# Nanobody design against a Mesonia periplasmic heavy metal sensor

Target, the periplasmic heavy metal sensor from Mesonia (possibly one domain of it): MKSIISLLLIGFLTINIQAQEVLASEVTPQIEQQVENEVKILKNKLALTGKQESLIRLKLKNFGVKEQEIIKSSLQPEEKKKAVMALKQNEVLEMRNILTDAQYNQYVSMMLEKK

Starting nanobody, numbered sequentially along the chain: QVKLEESGGGLVQAGRSLRLSCAASEHTDDIWIMGWFRQAPGKERESVAVILPFVGKTSYADSVKGRFTISRDNAKKTLYLQMNSLKPEDTAVYYCAAKDDTVDYKSSWGQGTQVTVSS

This is the structural model for those sequences.
């Protein structure tokens, strides 16, 4: 397990710093494709509105860029694992601000059902 | 991978309470999502409640909100579901599930415990 979950926690000092919008030029084609695949799944499973879809797409692009920065960093593998895990939990928290309670319950349940 | 075992199910009268337990076989400090699901006869399995252990946040299906409470006792490695004001439509097999951040990041599921609510 290398890229997505093997990384360290950096200790979320503030979500605001981690959630800053990134410029579109920093989003690679690989990140864009990964984000669109996830948005398609979420839209279908959660019946997202257009506004929810747009907000989630932006959030996922931001997390994709931050995840890639962690992966490319000089952190030790254990530190990278913790940082990626913290990013994913932060992502889960921020989805609560976009989703209804019913959508959110289904969203976190999908993570428990995913293999 | 965490091993999970549910207990606390049974036959109860509508309006009464039950407390389900889910024992983990090892430390749950690495677990980042836990939840309870249920499956009634002839229905698909549905989520009931989830908890994000690191931040201590919970989420509930609308059908149980205000009646059920998910909680976790880190010292006892146990996940709970307090079910109050039970209704016949709560009748189902209840499963606990957890996802850890260790090898393969696979979800673990218990074998289920039957809850039957009579009217």

All structures and binding outcomes here are computed predictions, not measurements.

## CDR2 and its neighbours along the target's K82 to L93 stretch

The first mutant combines L52F and F54E in CDR2 with K106Y in CDR3. In the starting design, the initial reference, L52 rests on target V92, F54 lies against target Q89, and K106 has no lasting contact. Predicted binding is stronger, and all three replacements enter the reference.

The nanobody shifts on the target. F52 spans target Q89, V92 and L93, while E54 lies along target K82, M85 and A86, forming a salt bridge to K82 and a backbone hydrogen bond with Q89. Y106 makes no steady contact. A larger hydrophobic ring and a complementary charge are both plausible gains, but this mutant cannot separate them.

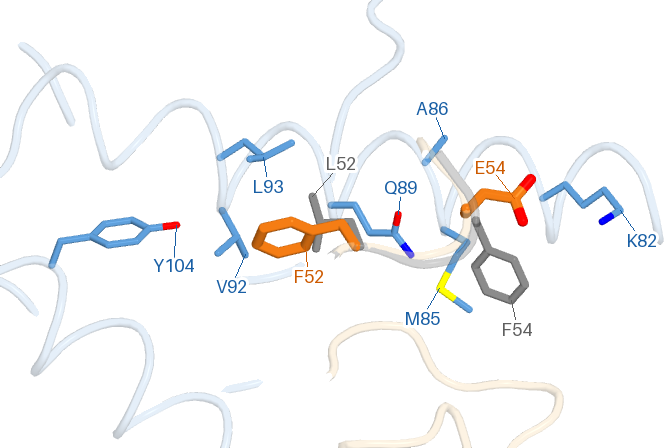
F54E and L52F near target K82, M85, A86, Q89, V92 and L93, with the old binder overlaid on the new pose, old side chains gray, new ones orange and target residues blue. These views use one predicted model apiece and draw its polar contacts as dashes; the text goes by what most predictions agree on, which may be fewer bonds.

I31N replaces a CDR1 isoleucine that only grazes target Q89. Predicted binding becomes much weaker, so I31 stays. N31 gains contact with target M85 and a backbone hydrogen bond with Q89, but binder W32 loses those same interactions, and binder D30 loses its salt bridge to target K81. The asparagine seems to rearrange the loop at its neighbours' expense.

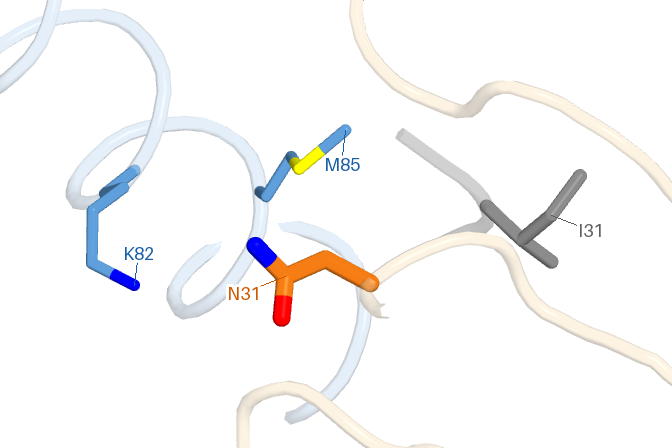
I31N near target K82 and M85, with the old binder overlaid on the new pose.

The next mutant carries I33F, F52Y and S107T. Binder I33 and S107 both touch target L112, and F52 covers target Q89, V92 and L93. Predicted binding is far weaker, and the reference is unchanged. No reliable pose emerges, so there are no new contacts to interpret. Each replacement adds bulk, which might crowd the interface, but none can be singled out.

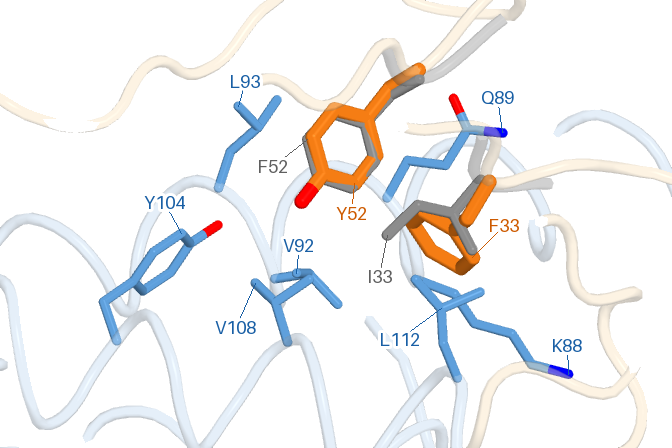
F52Y and I33F near target Q89, V92, L93, V108 and L112, with the mutant overlaid on the reference pose.

P53K changes a CDR2 proline that just brushes target Q89. The result is weaker predicted binding, and the proline is retained. Lysine touches the target no more than proline does, and neighbouring binder E54 loses its salt bridge to target K82. Proline restricts the backbone, so it may help hold the loop in shape.

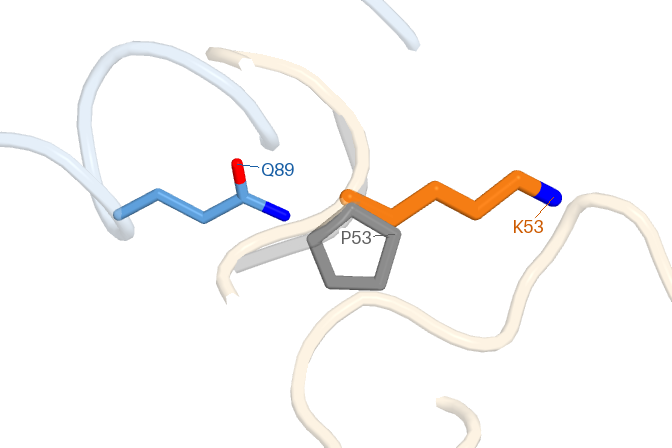
P53K beside target Q89.

V55I adds one carbon to a CDR2 side chain that sits against target A86 and Q89, with a backbone hydrogen bond to the latter. Predicted binding strengthens, making this mutant the reference. I55 preserves those interactions and also reaches target N90. It probably fills a little more space along the helix while keeping valine's branching next to the backbone.

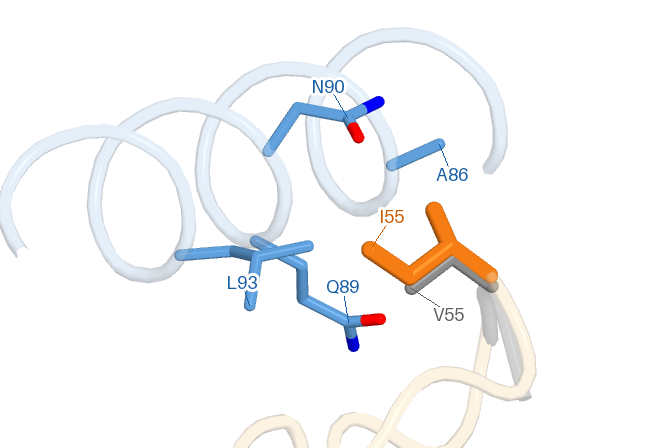
V55I among target A86, Q89, N90 and L93.

F52L, V103G and Y106K come together in the following mutant. Of the old residues, only F52 has steady contacts, with target Q89, V92 and L93. Binding is predicted to be much weaker, and none of the three is kept. L52 touches the same three residues, and G103 and K106 make no lasting contact. Elsewhere, binder D62 loses a salt bridge to target R96. The smaller side chain at 52 may cover its patch less fully, though the other replacements could contribute.

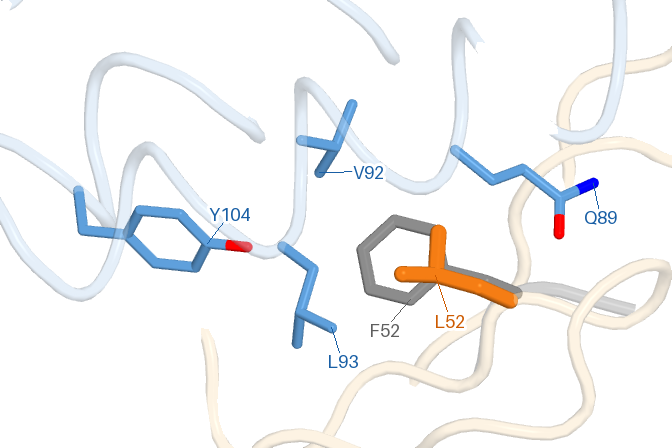
F52L, from the triple mutant, near target Q89, V92, L93 and Y104.

F52L alone removes the same ring from target Q89, V92 and L93. Predicted binding again drops sharply, and F52 remains. Here leucine misses target L93, and two salt bridges disappear: binder E54 to target K82, and binder D62 to target R96. This replacement is therefore enough to cause a large loss. The broad ring likely both buries hydrophobic surface and seats the nanobody so that distant charges can pair.

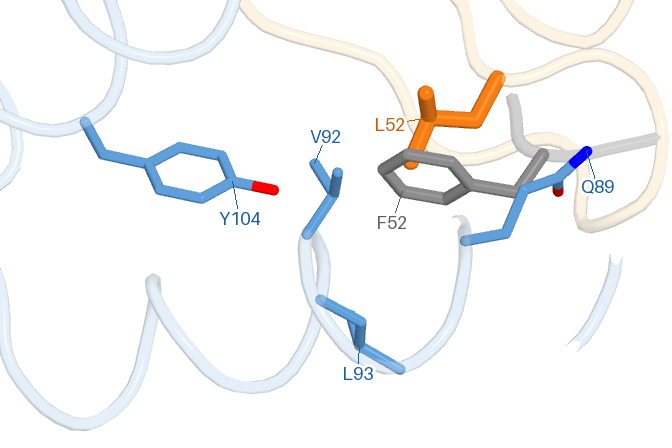
The single replacement F52L near target Q89, V92, L93 and Y104.

## CDR3 and the other loops around target K81, M85 and A86

One mutant alters all three loops with D30T, P53E and D101V. Binder D30 lightly touches target K81 and M85, P53 grazes target Q89, and binder D101 lies on target M85. Predicted binding is much weaker, so the reference stands. T30 and E53 remain marginal, while V101 contacts both target K81 and M85. The contacts do not explain the loss, although removing two acids near a lysine, or the loop's proline, could matter.

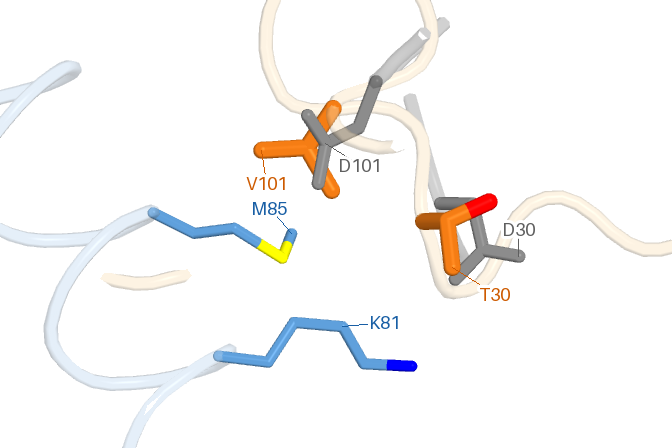
D101V and D30T near target K81 and M85.

D101S shortens and neutralizes the binder aspartate resting on target M85. Predicted binding is essentially unchanged, and the aspartate stays. Serine hardly reaches the methionine, which suggests that neither this contact nor the charge contributes much in this reference.

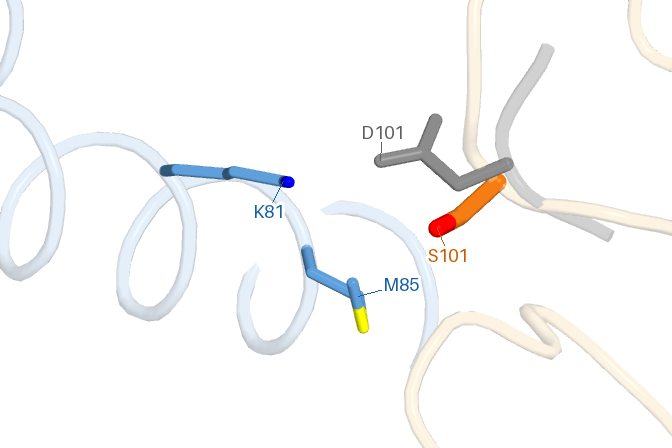
Binder replacement D101S near target K81 and M85.

Next are E54Y, D101R and Y105W. E54 holds the salt bridge to target K82 and touches M85, A86 and Q89; binder D101 contacts target M85, and binder Y105 contacts target K115. This mutant has weaker predicted binding and is set aside. Y54 covers the same stretch without the salt bridge, R101 brings a positive charge close to target K81, and W105 lies on target M85. Poorer charge matching with the two lysines is a likely cause, though no replacement is isolated.

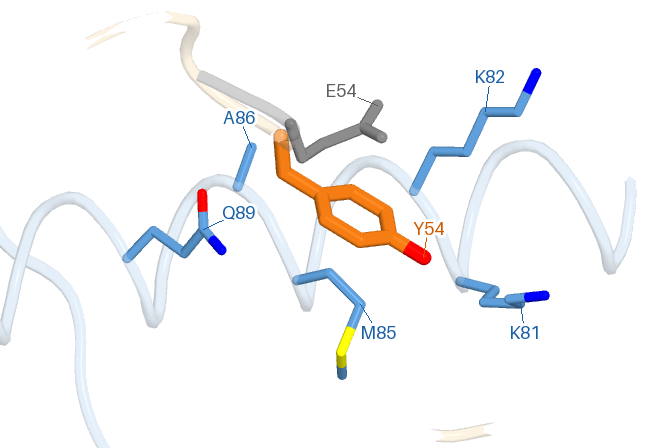
E54Y near target K81, K82, M85, A86 and Q89.

I55S, D101Y and S107R replace residues that contact, respectively, target A86, Q89 and N90, target M85, and target L112. Predicted binding falls steeply, and the reference holds. The mutant has no dependable pose. Lost hydrophobic contact at 55 or extra bulk at 101 and 107 could each be responsible.

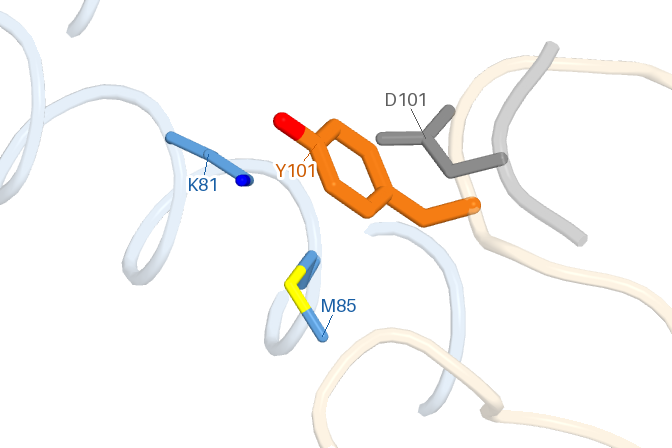
Binder replacement D101Y near target K81 and M85.

D104Y exchanges a CDR3 aspartate that has no steady contact with the target. Predicted binding stays about level, and the replacement is not adopted. The tyrosine finds no lasting partner either, so this position appears to lie outside the interface.

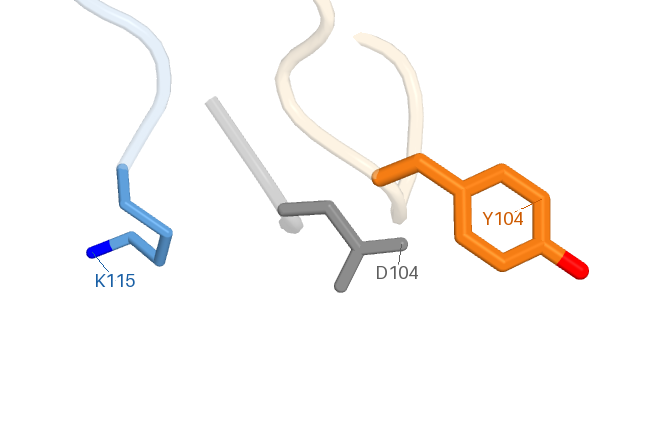
Binder replacement D104Y, shown with target K115.

I55L swaps in an isomer of the isoleucine that lies on target A86, Q89 and N90. Predicted binding weakens, leaving I55 in place. Leucine keeps target Q89 and N90 but loses A86, and binder D101 comes away from target M85. Shape seems to matter here: valine misses N90, leucine misses A86, and isoleucine reaches both.

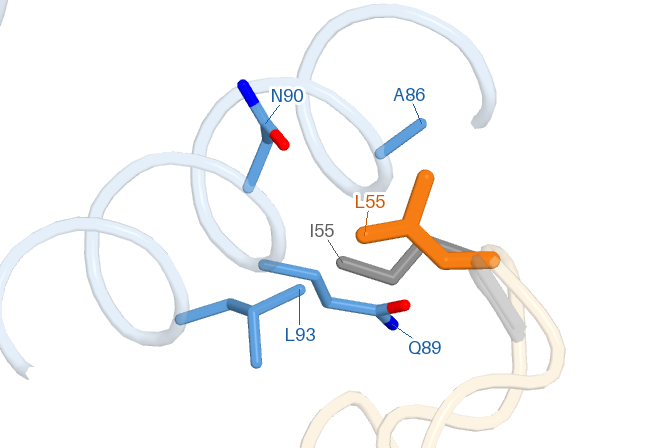
I55L among target A86, Q89, N90 and L93.

## The interface edges and target M111 and L112

S59Q, K99M and S107H form the next mutant. Binder S59 skims target L93, R96 and Y104, while K99 and S107 hydrogen-bond to the backbone of target M111 and L112, respectively. Weaker binding is predicted, and the reference is retained. Q59 makes fuller contact with target L93 and R96, but M99 only rests against target M111, and H107 has no steady contact. Binder W32 also loses target V92 and M111. Giving up both hydrogen bonds may outweigh the gain at 59.

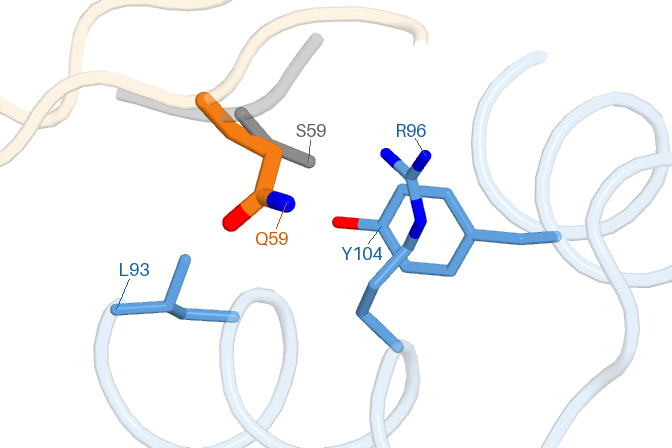
S59Q near target L93, R96 and Y104.

V103W enlarges a CDR3 residue with no lasting target contact. There is no appreciable change in predicted binding, so V103 stays. Tryptophan makes no steady contact either, and although binder W32 picks up target Q89, the added bulk at 103 apparently has nothing to bury against.

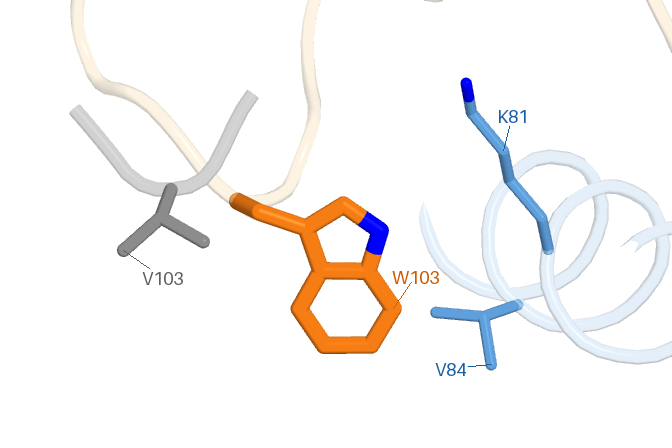
V103W shown with target K81 and V84, with the old binder overlaid on the new pose.

In the mutant with P53W, K99T and D104A, the old proline grazes target Q89, the lysine hydrogen-bonds to the target M111 backbone, and the aspartate has no steady partner. Predicted binding is far weaker, and all three are discarded. W53 still only grazes Q89, and A104 remains free. T99 touches target L112 but lacks the hydrogen bond, and binder Y60 and D62 lose their polar links to target R96. Losing the proline or the lysine's reach may unsettle the pose.

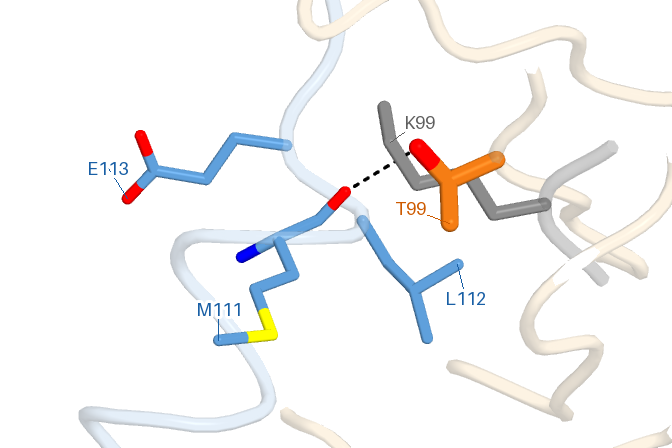
K99T near target M111, L112 and E113.

## CDR1 and CDR2 around target Q89

P53L and I55V are combined with S107A in CDR3. P53 brushes target Q89, I55 covers target A86, Q89 and N90, and S107 hydrogen-bonds to the target L112 backbone. Predicted binding comes out weaker, and the reference does not change. L53 adds no contact, and V55 gives up target N90. A107 still touches target L112 but trades the serine's hydrogen bond for one between its backbone and that of target E113. The decline fits the earlier single replacements at 53 and 55, leaving alanine's effect unresolved.

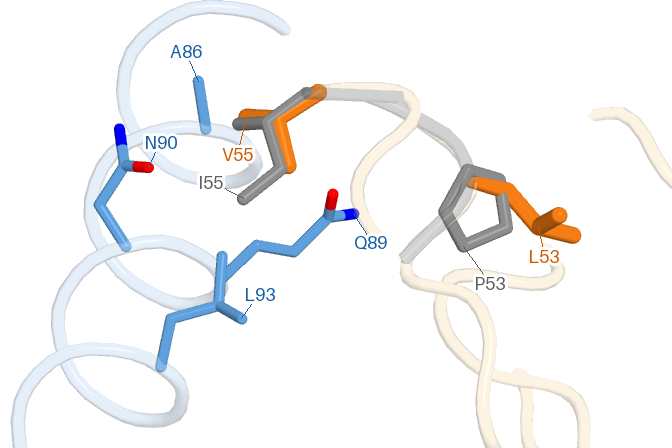
I55V and P53L near target A86, Q89, N90 and L93, with the old binder overlaid on the new pose.

W32L shrinks a CDR1 tryptophan that contacts target M85, V92 and M111 and shares a backbone hydrogen bond with Q89. Predicted binding is stronger, and this mutant becomes the reference. Leucine keeps target M85 and the hydrogen bond, exchanging V92 and M111 for K88. Binder I31 gains its own backbone hydrogen bond with target Q89, and binder D101 forms a salt bridge to target K88. The smaller side chain probably lets CDR1 and CDR3 settle more snugly against the helix.

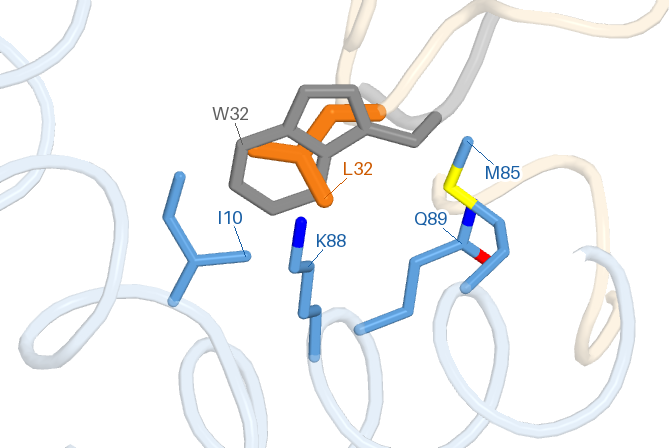
W32L near target M85, K88 and Q89, with the old binder overlaid on the new pose.

## The whole interface

The best design overall carries W32L, L52F, F54E, V55I and K106Y. Its predicted binding is far stronger than that of the starting nanobody, and its interface is modelled with confidence.

Final sequence: QVKLEESGGGLVQAGRSLRLSCAASEHTDDILIMGWFRQAPGKERESVAVIFPEIGKTSYADSVKGRFTISRDNAKKTLYLQMNSLKPEDTAVYYCAAKDDTVDYYSSWGQGTQVTVSS

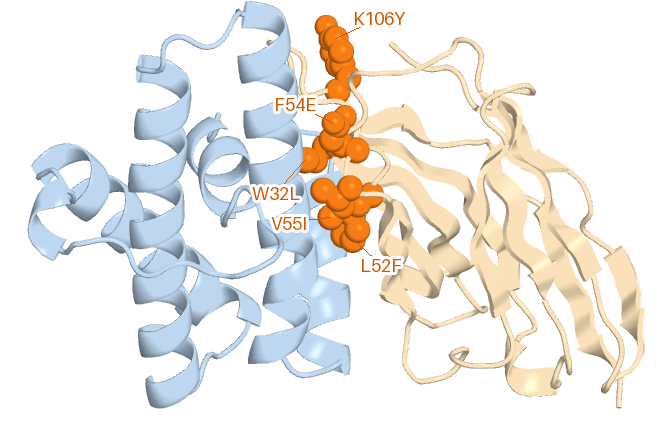
The final complex, with the target pale blue, the binder pale orange and the side chains that differ from the start shown as orange spheres.

The predictions favor a binder that fits closely along the target helix around Q89, with backbone hydrogen bonds to that residue from binder positions 31, 32, 54 and 55. Single replacements support phenylalanine at 52 over target V92 and L93, isoleucine at 55 spanning target A86 and N90, and leucine at 32 against target M85 and K88. They also favor keeping binder I31 and P53, which may shape their loops.

In the final model, binder acids D30, E54 and D101 pair with target K81, K82 and K88, although their separate value is unproven and the binder's D101S is neutral before W32L. At the other end, binder F37 and W109 cover target L112, while binder K99 and S107 hydrogen-bond to the backbone of target M111 and L112. Every mutant that changes those two donors has weaker predicted binding, always alongside other replacements.

The predictions argue against leucine at 52 or 55, tryptophan at 32 and asparagine at 31, and more tentatively against positive charge facing the target's lysines. Large aromatic side chains at binder positions 103 and 104 bring no predicted benefit.